# An antibody Fv against a RelE/ParE family toxin

The binder covers a mostly helical surface of a type II toxin-antitoxin RelE/ParE family toxin from Comamonadaceae. One stretch mixes glutamates with small nonpolar side chains, and another mixes aromatic and charged ones. All structures and outcomes here are computed, not measured.

Target: MPCHVTWRPHALEQLAELVERIAAHDFAAARRLHDDLWQAPDPLTKDPMVVHKPSPFVEGQREIVVRPAYIVLYELDEVTKTATVTAVYHARQQRP

Starting design: VH: DVQLQESGPGLVKPSQSLSLTCSVTGYSITRGKVWSWIRQFPGNKLEWMGYIDYDGDTAFNPSLKSRFSITRDTSKNQFFLKLNSVTTEDTATYYCTRGFKYLGYLSFWGQGTSVTVSS VL: DIQLTQTTSSLSASLGDRVTISCRASQDNDTFTNWYQQKPDGTVKLLIYYDYVPWSGVPSRFTASGSGRDYSLAISNLEQEDIATYFCQQLNNGVTTFGGGTKLEIK

Predicted structure:
Amino acid sequence: MPCHVTWRPHALEQLAELVERIAAHDFAAARRLHDDLWQAPDPLTKDPMVVHKPSPFVEGQREIVVRPAYIVLYELDEVTKTATVTAVYHARQQRP
Amino acid sequence: DVQLQESGPGLVKPSQSLSLTCSVTGYSITRGKVWSWIRQFPGNKLEWMGYIDYDGDTAFNPSLKSRFSITRDTSKNQFFLKLNSVTTEDTATYYCTRGFKYLGYLSFWGQGTSVTVSS
Amino acid sequence: DIQLTQTTSSLSASLGDRVTISCRASQDNDTFTNWYQQKPDGTVKLLIYYDYVPWSGVPSRFTASGSGRDYSLAISNLEQEDIATYFCQQLNNGVTTFGGGTKLEIK
Repeated sequence: MPCHVTWRPHALEQLAELVERIAAHDFAAARRLHDDLWQAPDPLTKDPMVVHKPSPFVEGQREIVVRPAYIVLYELDEVTKTATVTAVYHARQQRP
Repeated sequence: DVQLQESGPGLVKPSQSLSLTCSVTGYSITRGKVWSWIRQFPGNKLEWMGYIDYDGDTAFNPSLKSRFSITRDTSKNQFFLKLNSVTTEDTATYYCTRGFKYLGYLSFWGQGTSVTVSS
Repeated sequence: DIQLTQTTSSLSASLGDRVTISCRASQDNDTFTNWYQQKPDGTVKLLIYYDYVPWSGVPSRFTASGSGRDYSLAISNLEQEDIATYFCQQLNNGVTTFGGGTKLEIK
């Protein structure tokens, strides 16, 4: 069942802040990180049965792990077929 | 929510100084980001003038003569533009913005304040 | 010194149309192109950042693309609220540069 992916404003700010920190030193690496995090929920647009683990910290949300340390959190609404990205963070530095 | 609001005189005589204030709510100007002044001339051209960042460091458009300064008051959460010795060519709408230092986009804009330089 | 050229300064279209606004950089630099919408009342908001990513709340009918020196903003199914001037922008070597703007009118 394909989902439509949307992003909360806070999640876009978190993505930008993570990437901004890298961009200060390595623009090419910042570009790669942005693309990886932005594209992380893309499989949900094709098959929402792709298994993501429940968040250990936020009830009702699932997490996508990127480059083992980055987390993309989302809520899935199966009635509307909408996956909403709610947060993006580095697992060892900040939690939602 | 983050909001920016410009204030200052709408009319300034040639050779005088123009002083503008940007009042920021919803985000501390020392927390992060760059805090910029953009002006728009008659005919729609936009020109980035410069910024003051969260550490208080400034950067300026190298194509502009250094007739202006950007300063801040962290206790009031405000930043300022002072442009000296104005001419009619400084007539513009002035915007203040919040943006990203290295990613370069300007995510929040004030409403703009119209400034006319005329005798 | 980077210049951004929007060759079309004014564009007239009908409701429901698709239009494309072009932006060409004078150099191919490793940077992002961003797009802003300025309403007739003078208010400006970020529309697209990172070449193609819509900012929060931007309708899906706005899309952007490009690489190298050539970038574009496309608006499909034009609505009355899309009457605005559109600007491209880049950050290069610490300097922010804007295109000259493209004014969209509904005929």

Binder residues are marked VH or VL and numbered sequentially along each chain; unmarked residues are the target's. The working design is the best so far, initially the starting design.

## Round 1

Would VH Tyr27 to Asn with VH Tyr102 to Gly be expected to raise or lower binding?

Result: Lower it, most likely. In CDR-H3, VH Gly102 keeps the backbone hydrogen bond to Glu20 but has no ring to pack against Glu20, Ala23 and Ala24. VH Tyr27 only grazed Glu17, so the missing ring at 102 is the likelier cause, though neither replacement is tested alone.

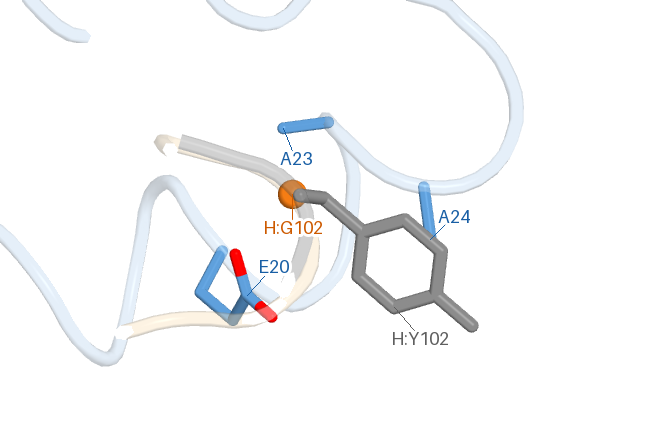
VH Tyr102 to Gly near Glu20, Ala23 and Ala24, with the old side chain gray, the new orange and target residues blue. Dashes in these pictures mark polar contacts in a single prediction; the discussion ignores those that don't recur across predictions.

## Round 2

Do VH Tyr102 to Glu and VL Phe32 to Arg do anything to predicted binding?

Result: Yes, they weaken it. Both positions keep their packing, but VH Glu102 puts an acid beside Glu20, and CDR-L1's VL Arg32 sits close to the similarly charged Arg31. Neighboring VL contacts with Phe27, Arg31 and Asp35 disappear. Repulsion at either site could contribute.

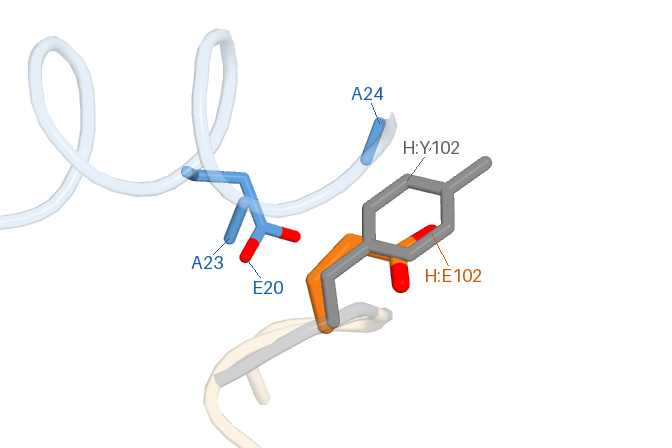
VH Tyr102 to Glu beside Glu20, Ala23 and Ala24.

## Round 3

How do VH Lys101 to Thr and VH Tyr102 to His alter the modelled interaction?

Result: It is diminished. Both backbone hydrogen bonds to Glu20 survive, as does the packing at VH 102, but VH Leu103 loses Val19. Removing a positive charge near an acidic helix may matter, as may a smaller, more polar ring.

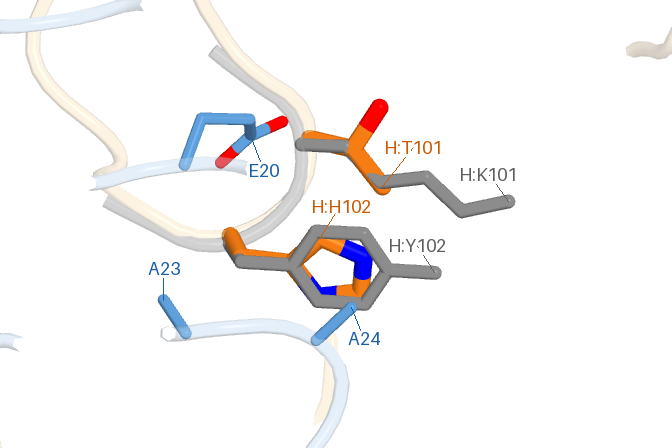
VH Lys101 to Thr and VH Tyr102 to His near Glu20, Ala23 and Ala24.

## Round 4

Is the VH Phe100 to Ala variant predicted to bind more poorly than the working design?

Result: No, about equally. The ring lay against Ala16, Glu17 and Glu20, whereas alanine just brushes Glu20, and salt bridges to Glu13 and Arg31 also go. VH Tyr105 now reaches Ala16, perhaps compensating.

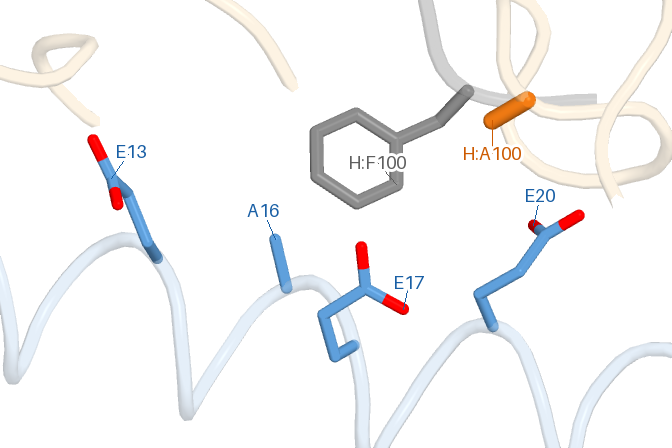
VH Phe100 to Ala facing Glu13, Ala16, Glu17 and Glu20.

## Round 5

Would VH Arg98 to Pro be expected to raise or lower binding?

Result: Neither; binding likely stays much the same. The salt bridge from this CDR-H3 position to Glu13 is lost, as is that from VH Lys33 to Glu17. However, VH Tyr27 and VH Arg31 now engage Glu17, suggesting that the acidic patch can swap partners.

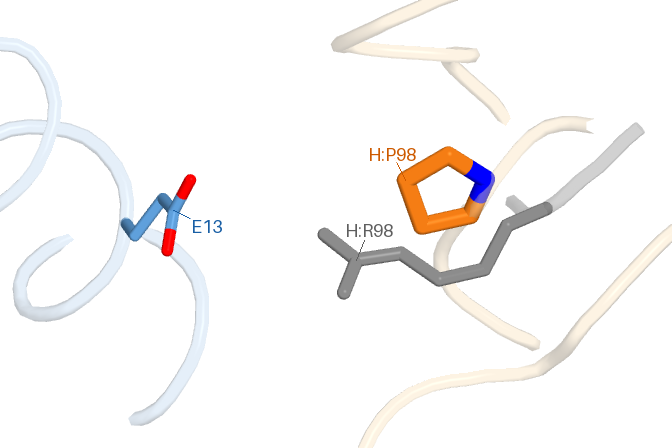
VH Arg98 to Pro near Glu13.

## Round 6

Does VL Ser56 to His do anything to predicted binding?

Result: Not really. Histidine rests against Pro9 as serine did, so this CDR-L2 position seems to have room for a ring. Some VL contacts with Arg31 lapse without evident cost.

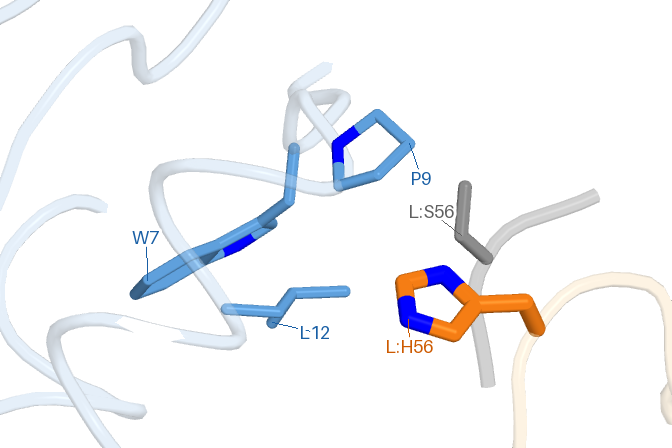
VL Ser56 to His near Trp7, Pro9 and Leu12.

## Round 7

How does VH Phe100 to Lys alter the modelled interaction?

Result: It is diminished. Lysine gains a salt bridge to Glu17 and still touches Glu20, but leaves Ala16. Meanwhile, VL Tyr50 trades Arg31 for Val19, and VL Asp30 loses Phe27. Since alanine is tolerated here, a shifted fit is a better guess at the cause than the missing ring.

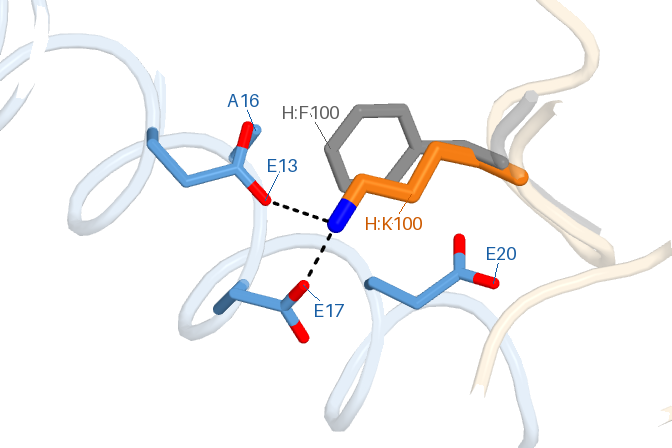
VH Phe100 to Lys facing Glu13, Ala16, Glu17 and Glu20.

## Round 8

Is the VL Thr31 to Gln variant predicted to be a poorer binder?

Result: No, an equivalent one. A backbone hydrogen bond with Arg31 gives way to glancing contact with Phe27 and Arg31, and VL Asp30 slips off Phe27. These CDR-L1 contacts apparently contribute little.

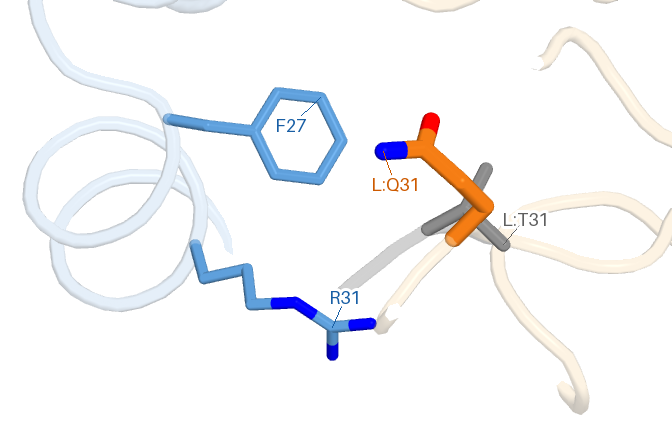
VL Thr31 to Gln beside Phe27 and Arg31.

## Round 9

Would VH Tyr102 to Asn with VH Leu103 to Tyr be expected to raise or lower binding?

Result: Lower it, most likely. VH Asn102 no longer covers Ala23. VH Tyr103 keeps Ala16 and Val19 and adds a hydrogen bond to His34, but stops packing on Glu20. Both backbone bonds to Glu20 remain, so poorer nonpolar fit at either position may be responsible.

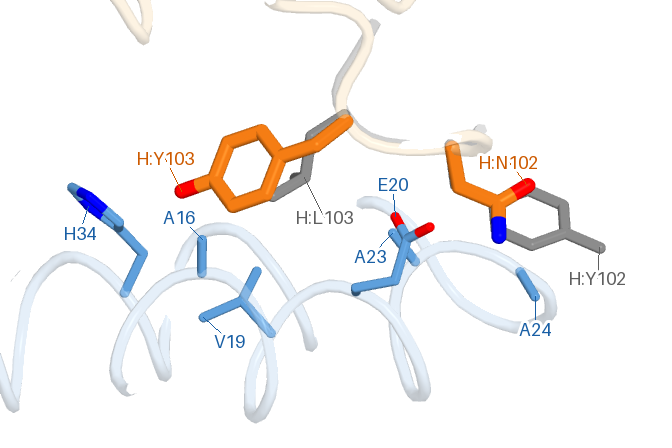
VH Tyr102 to Asn and VH Leu103 to Tyr among Ala16, Val19, Glu20, Ala23, Ala24 and His34.

## Round 10

Does VH Lys33 to Gln do anything to predicted binding?

Result: Not really. This CDR-H1 position exchanges salt bridges to Glu13 and Glu17 for a hydrogen bond to Glu13. VH Arg31 picks up Glu17, which plausibly offsets the loss.

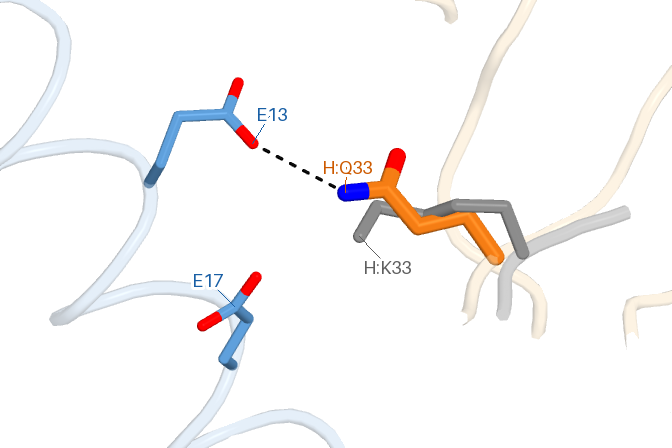
VH Lys33 to Gln near Glu13 and Glu17.

## Round 11

How do VH Ser107 to Tyr and VL Tyr50 to His alter the modelled interaction?

Result: It is enhanced, and both replacements enter the working design. Serine scarcely reached Glu13, while the longer VH Tyr107 packs against it and forms a hydrogen bond. In CDR-L2, VL His50 gives up tyrosine's packing and hydrogen bonds with Arg31 and Asp35, retaining only His34, which VL Tyr49 now also touches. The new hold on Glu13 is an attractive explanation, but the two effects cannot be separated.

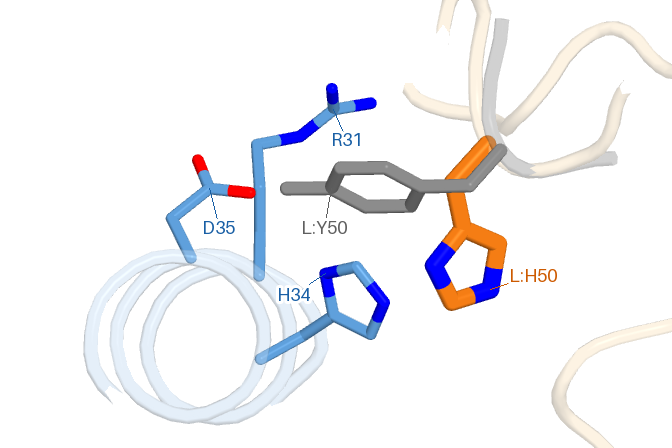
VL Tyr50 to His near Arg31, His34 and Asp35.

## Round 12

Is the VL Phe32 to Tyr variant predicted to bind more poorly than this new working design?

Result: No, about equally. Either ring lies against Phe27 and Arg31, and the added hydroxyl finds no target partner. VL Asp30 loses Phe27 with little apparent effect.

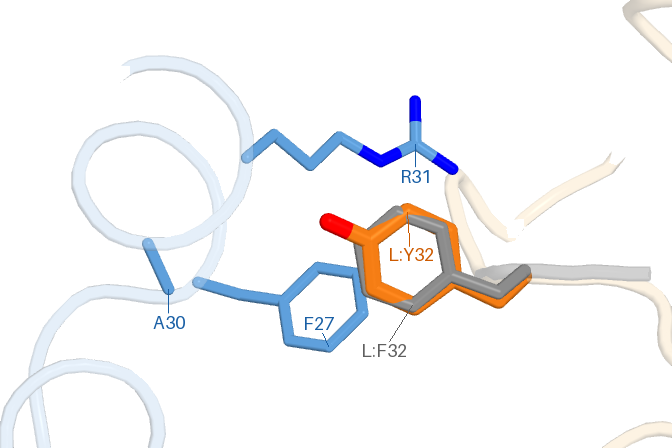
VL Phe32 to Tyr beside Phe27, Ala30 and Arg31.

## Round 13

Would VL Tyr49 to Pro be expected to raise or lower binding?

Result: Neither, most likely. This framework position loses its packing and hydrogen bond with His34, although VL Tyr52 takes up packing there. Polar links from VH Lys33, VH Arg98 and VH Tyr107 to Glu13 also vanish. The contacts do not explain why so much loss is tolerated.

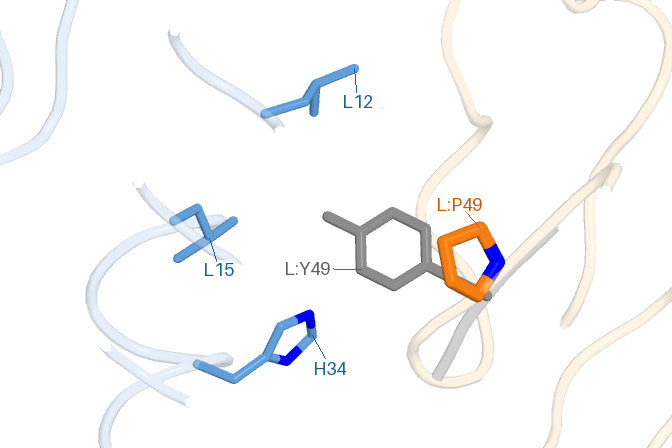
VL Tyr49 to Pro near Leu12, Leu15 and His34.

## Round 14

Do VH Tyr102 to Phe and VL Asp30 to Trp do anything to predicted binding?

Result: Yes, they weaken it. VH Phe102 leaves Ala24 and reaches Val19, Phe27, Ala30 and Arg31. VL Trp30 moves from aspartate's place on Phe27 to Arg31, His34 and Asp35. The binder sits differently, perhaps to accommodate the bulky indole, and the wider contact brings no predicted benefit.

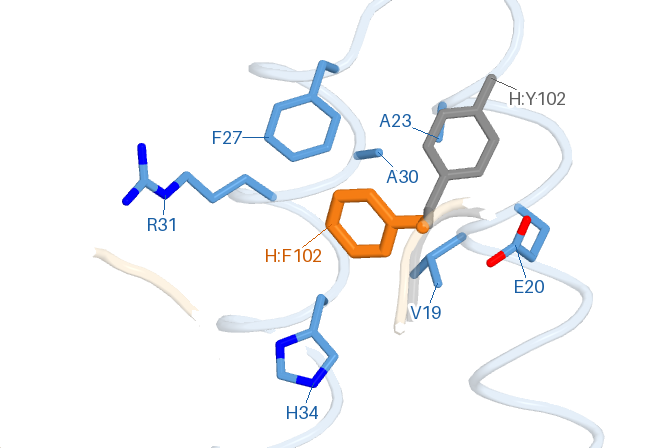
VH Tyr102 to Phe near Val19, Glu20, Ala23, Phe27, Ala30, Arg31 and His34, with the old binder laid onto the new pose.

## Round 15

How does VL Val53 to Phe alter the modelled interaction?

Result: It is enhanced, and the replacement is kept. Both side chains pack on His34 and Trp38, but a broad ring probably fits these aromatic neighbors better than a short branched chain. The gain comes despite VL Tyr52 losing its hydrogen bond to Asp35.

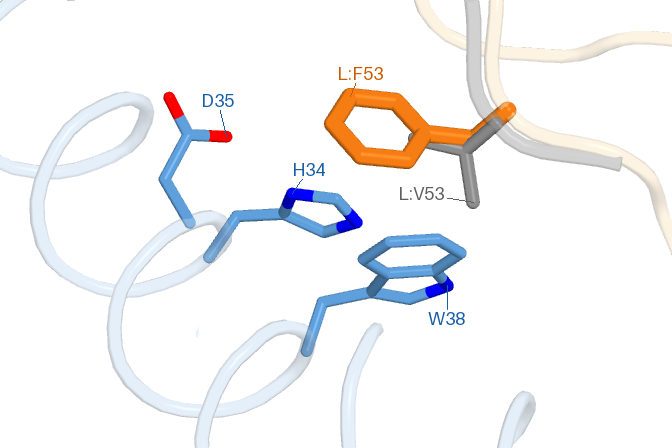
VL Val53 to Phe near His34, Asp35 and Trp38.

## Round 16

Is the variant with VL Thr31 to Asp and VL Phe32 to Arg predicted to be a poorer binder?

Result: No, a better one, and both replacements are carried forward. VL Arg32 keeps Phe27 but leaves Arg31, which VL Asp31, like threonine, only skims. VL His50 moves from His34 to Phe27, while VL Asp30 loses Phe27 and VL Asp51 its salt bridge to Arg31. Arginine can lie flat on an aromatic ring, and here it avoids the close like-charge contact of round 2. That may help, as may the neighboring acid, but neither replacement is isolated.

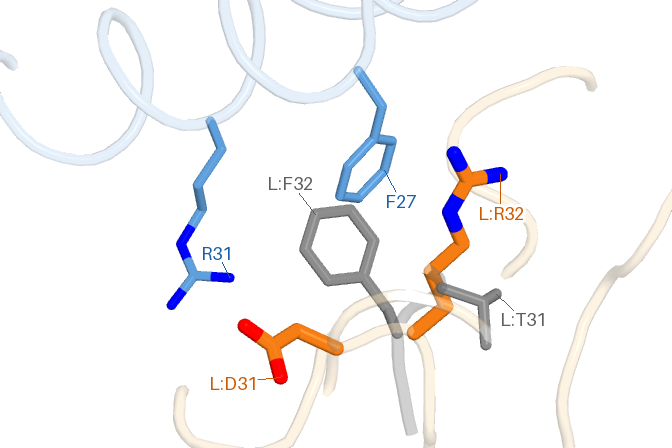
VL Thr31 to Asp and VL Phe32 to Arg beside Phe27 and Arg31.

## Round 17

Would VH Tyr102 to Phe with VL Asp31 to Trp be expected to raise or lower binding?

Result: Neither, most likely. VH Phe102 reproduces tyrosine's contacts with Glu20, Ala23 and Ala24, suggesting that the hydroxyl is dispensable. VL Trp31 adds packing on Phe27, Arg31 and His34, but VL His50 loses Phe27, possibly cancelling the gain.

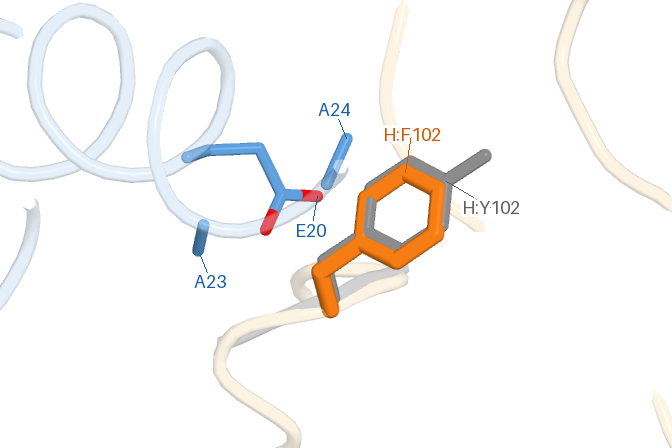
VH Tyr102 to Phe beside Glu20, Ala23 and Ala24.

## Round 18

Does VL Ser56 to Arg do anything to predicted binding?

Result: Yes, it weakens it. Arginine still touches Pro9 but lacks the hydrogen bond that serine now makes to the Trp7 backbone, and VH Lys33 stops packing on Glu13. Histidine was tolerated in an earlier design, so the lost bond or a full positive charge near Arg8 may matter more than size.

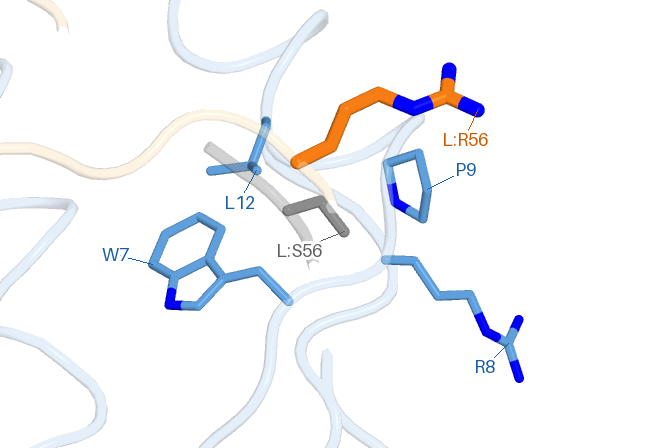
VL Ser56 to Arg near Trp7, Arg8, Pro9 and Leu12.

## What this target wants

The best design comes from round 16 and carries VH Tyr107 with VL Asp31, VL Arg32, VL His50 and VL Phe53. It is predicted to bind far better than the starting design, with a confidently modelled interface.

Final design: VH: DVQLQESGPGLVKPSQSLSLTCSVTGYSITRGKVWSWIRQFPGNKLEWMGYIDYDGDTAFNPSLKSRFSITRDTSKNQFFLKLNSVTTEDTATYYCTRGFKYLGYLYFWGQGTSVTVSS VL: DIQLTQTTSSLSASLGDRVTISCRASQDNDDRTNWYQQKPDGTVKLLIYHDYFPWSGVPSRFTASGSGRDYSLAISNLEQEDIATYFCQQLNNGVTTFGGGTKLEIK

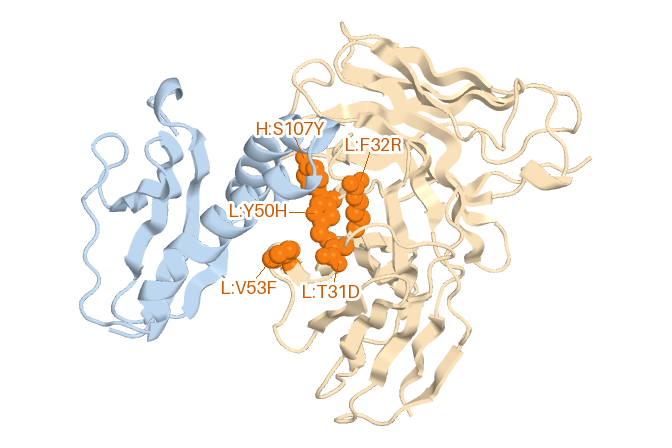
The final complex, with the target pale blue, the binder pale orange and side chains that differ from the start as orange spheres.

On the acidic helix, the predictions favor keeping the backbone of VH 101 to 103 hydrogen-bonded to Glu20, with an aromatic ring at VH 102 over Ala23 and Ala24 and leucine at VH 103 against Ala16 and Val19. Glu13 and Glu17 take positive or hydrogen-bonding partners: VH Lys33, VH Arg98 and VH Tyr107. The first two are individually replaceable.

On the aromatic side, the clearest single preference is phenylalanine at VL 53, against His34 and Trp38. VL Arg32 and VL His50 cover Phe27, each having arrived with another replacement. VL Pro54, VL Trp55 and the small, polar VL Ser56 complete the interface at Trp38, Leu12, Pro9 and Trp7.

The predictions disfavor lysine at VH 100 and arginine at VL 56. Judging only from paired replacements, they also caution against glycine or polar substitutes at VH 102, tryptophan at VL 30 and a positive charge close to Arg31. An added salt bridge or wider contact is no guarantee of better predicted binding when the surrounding fit shifts.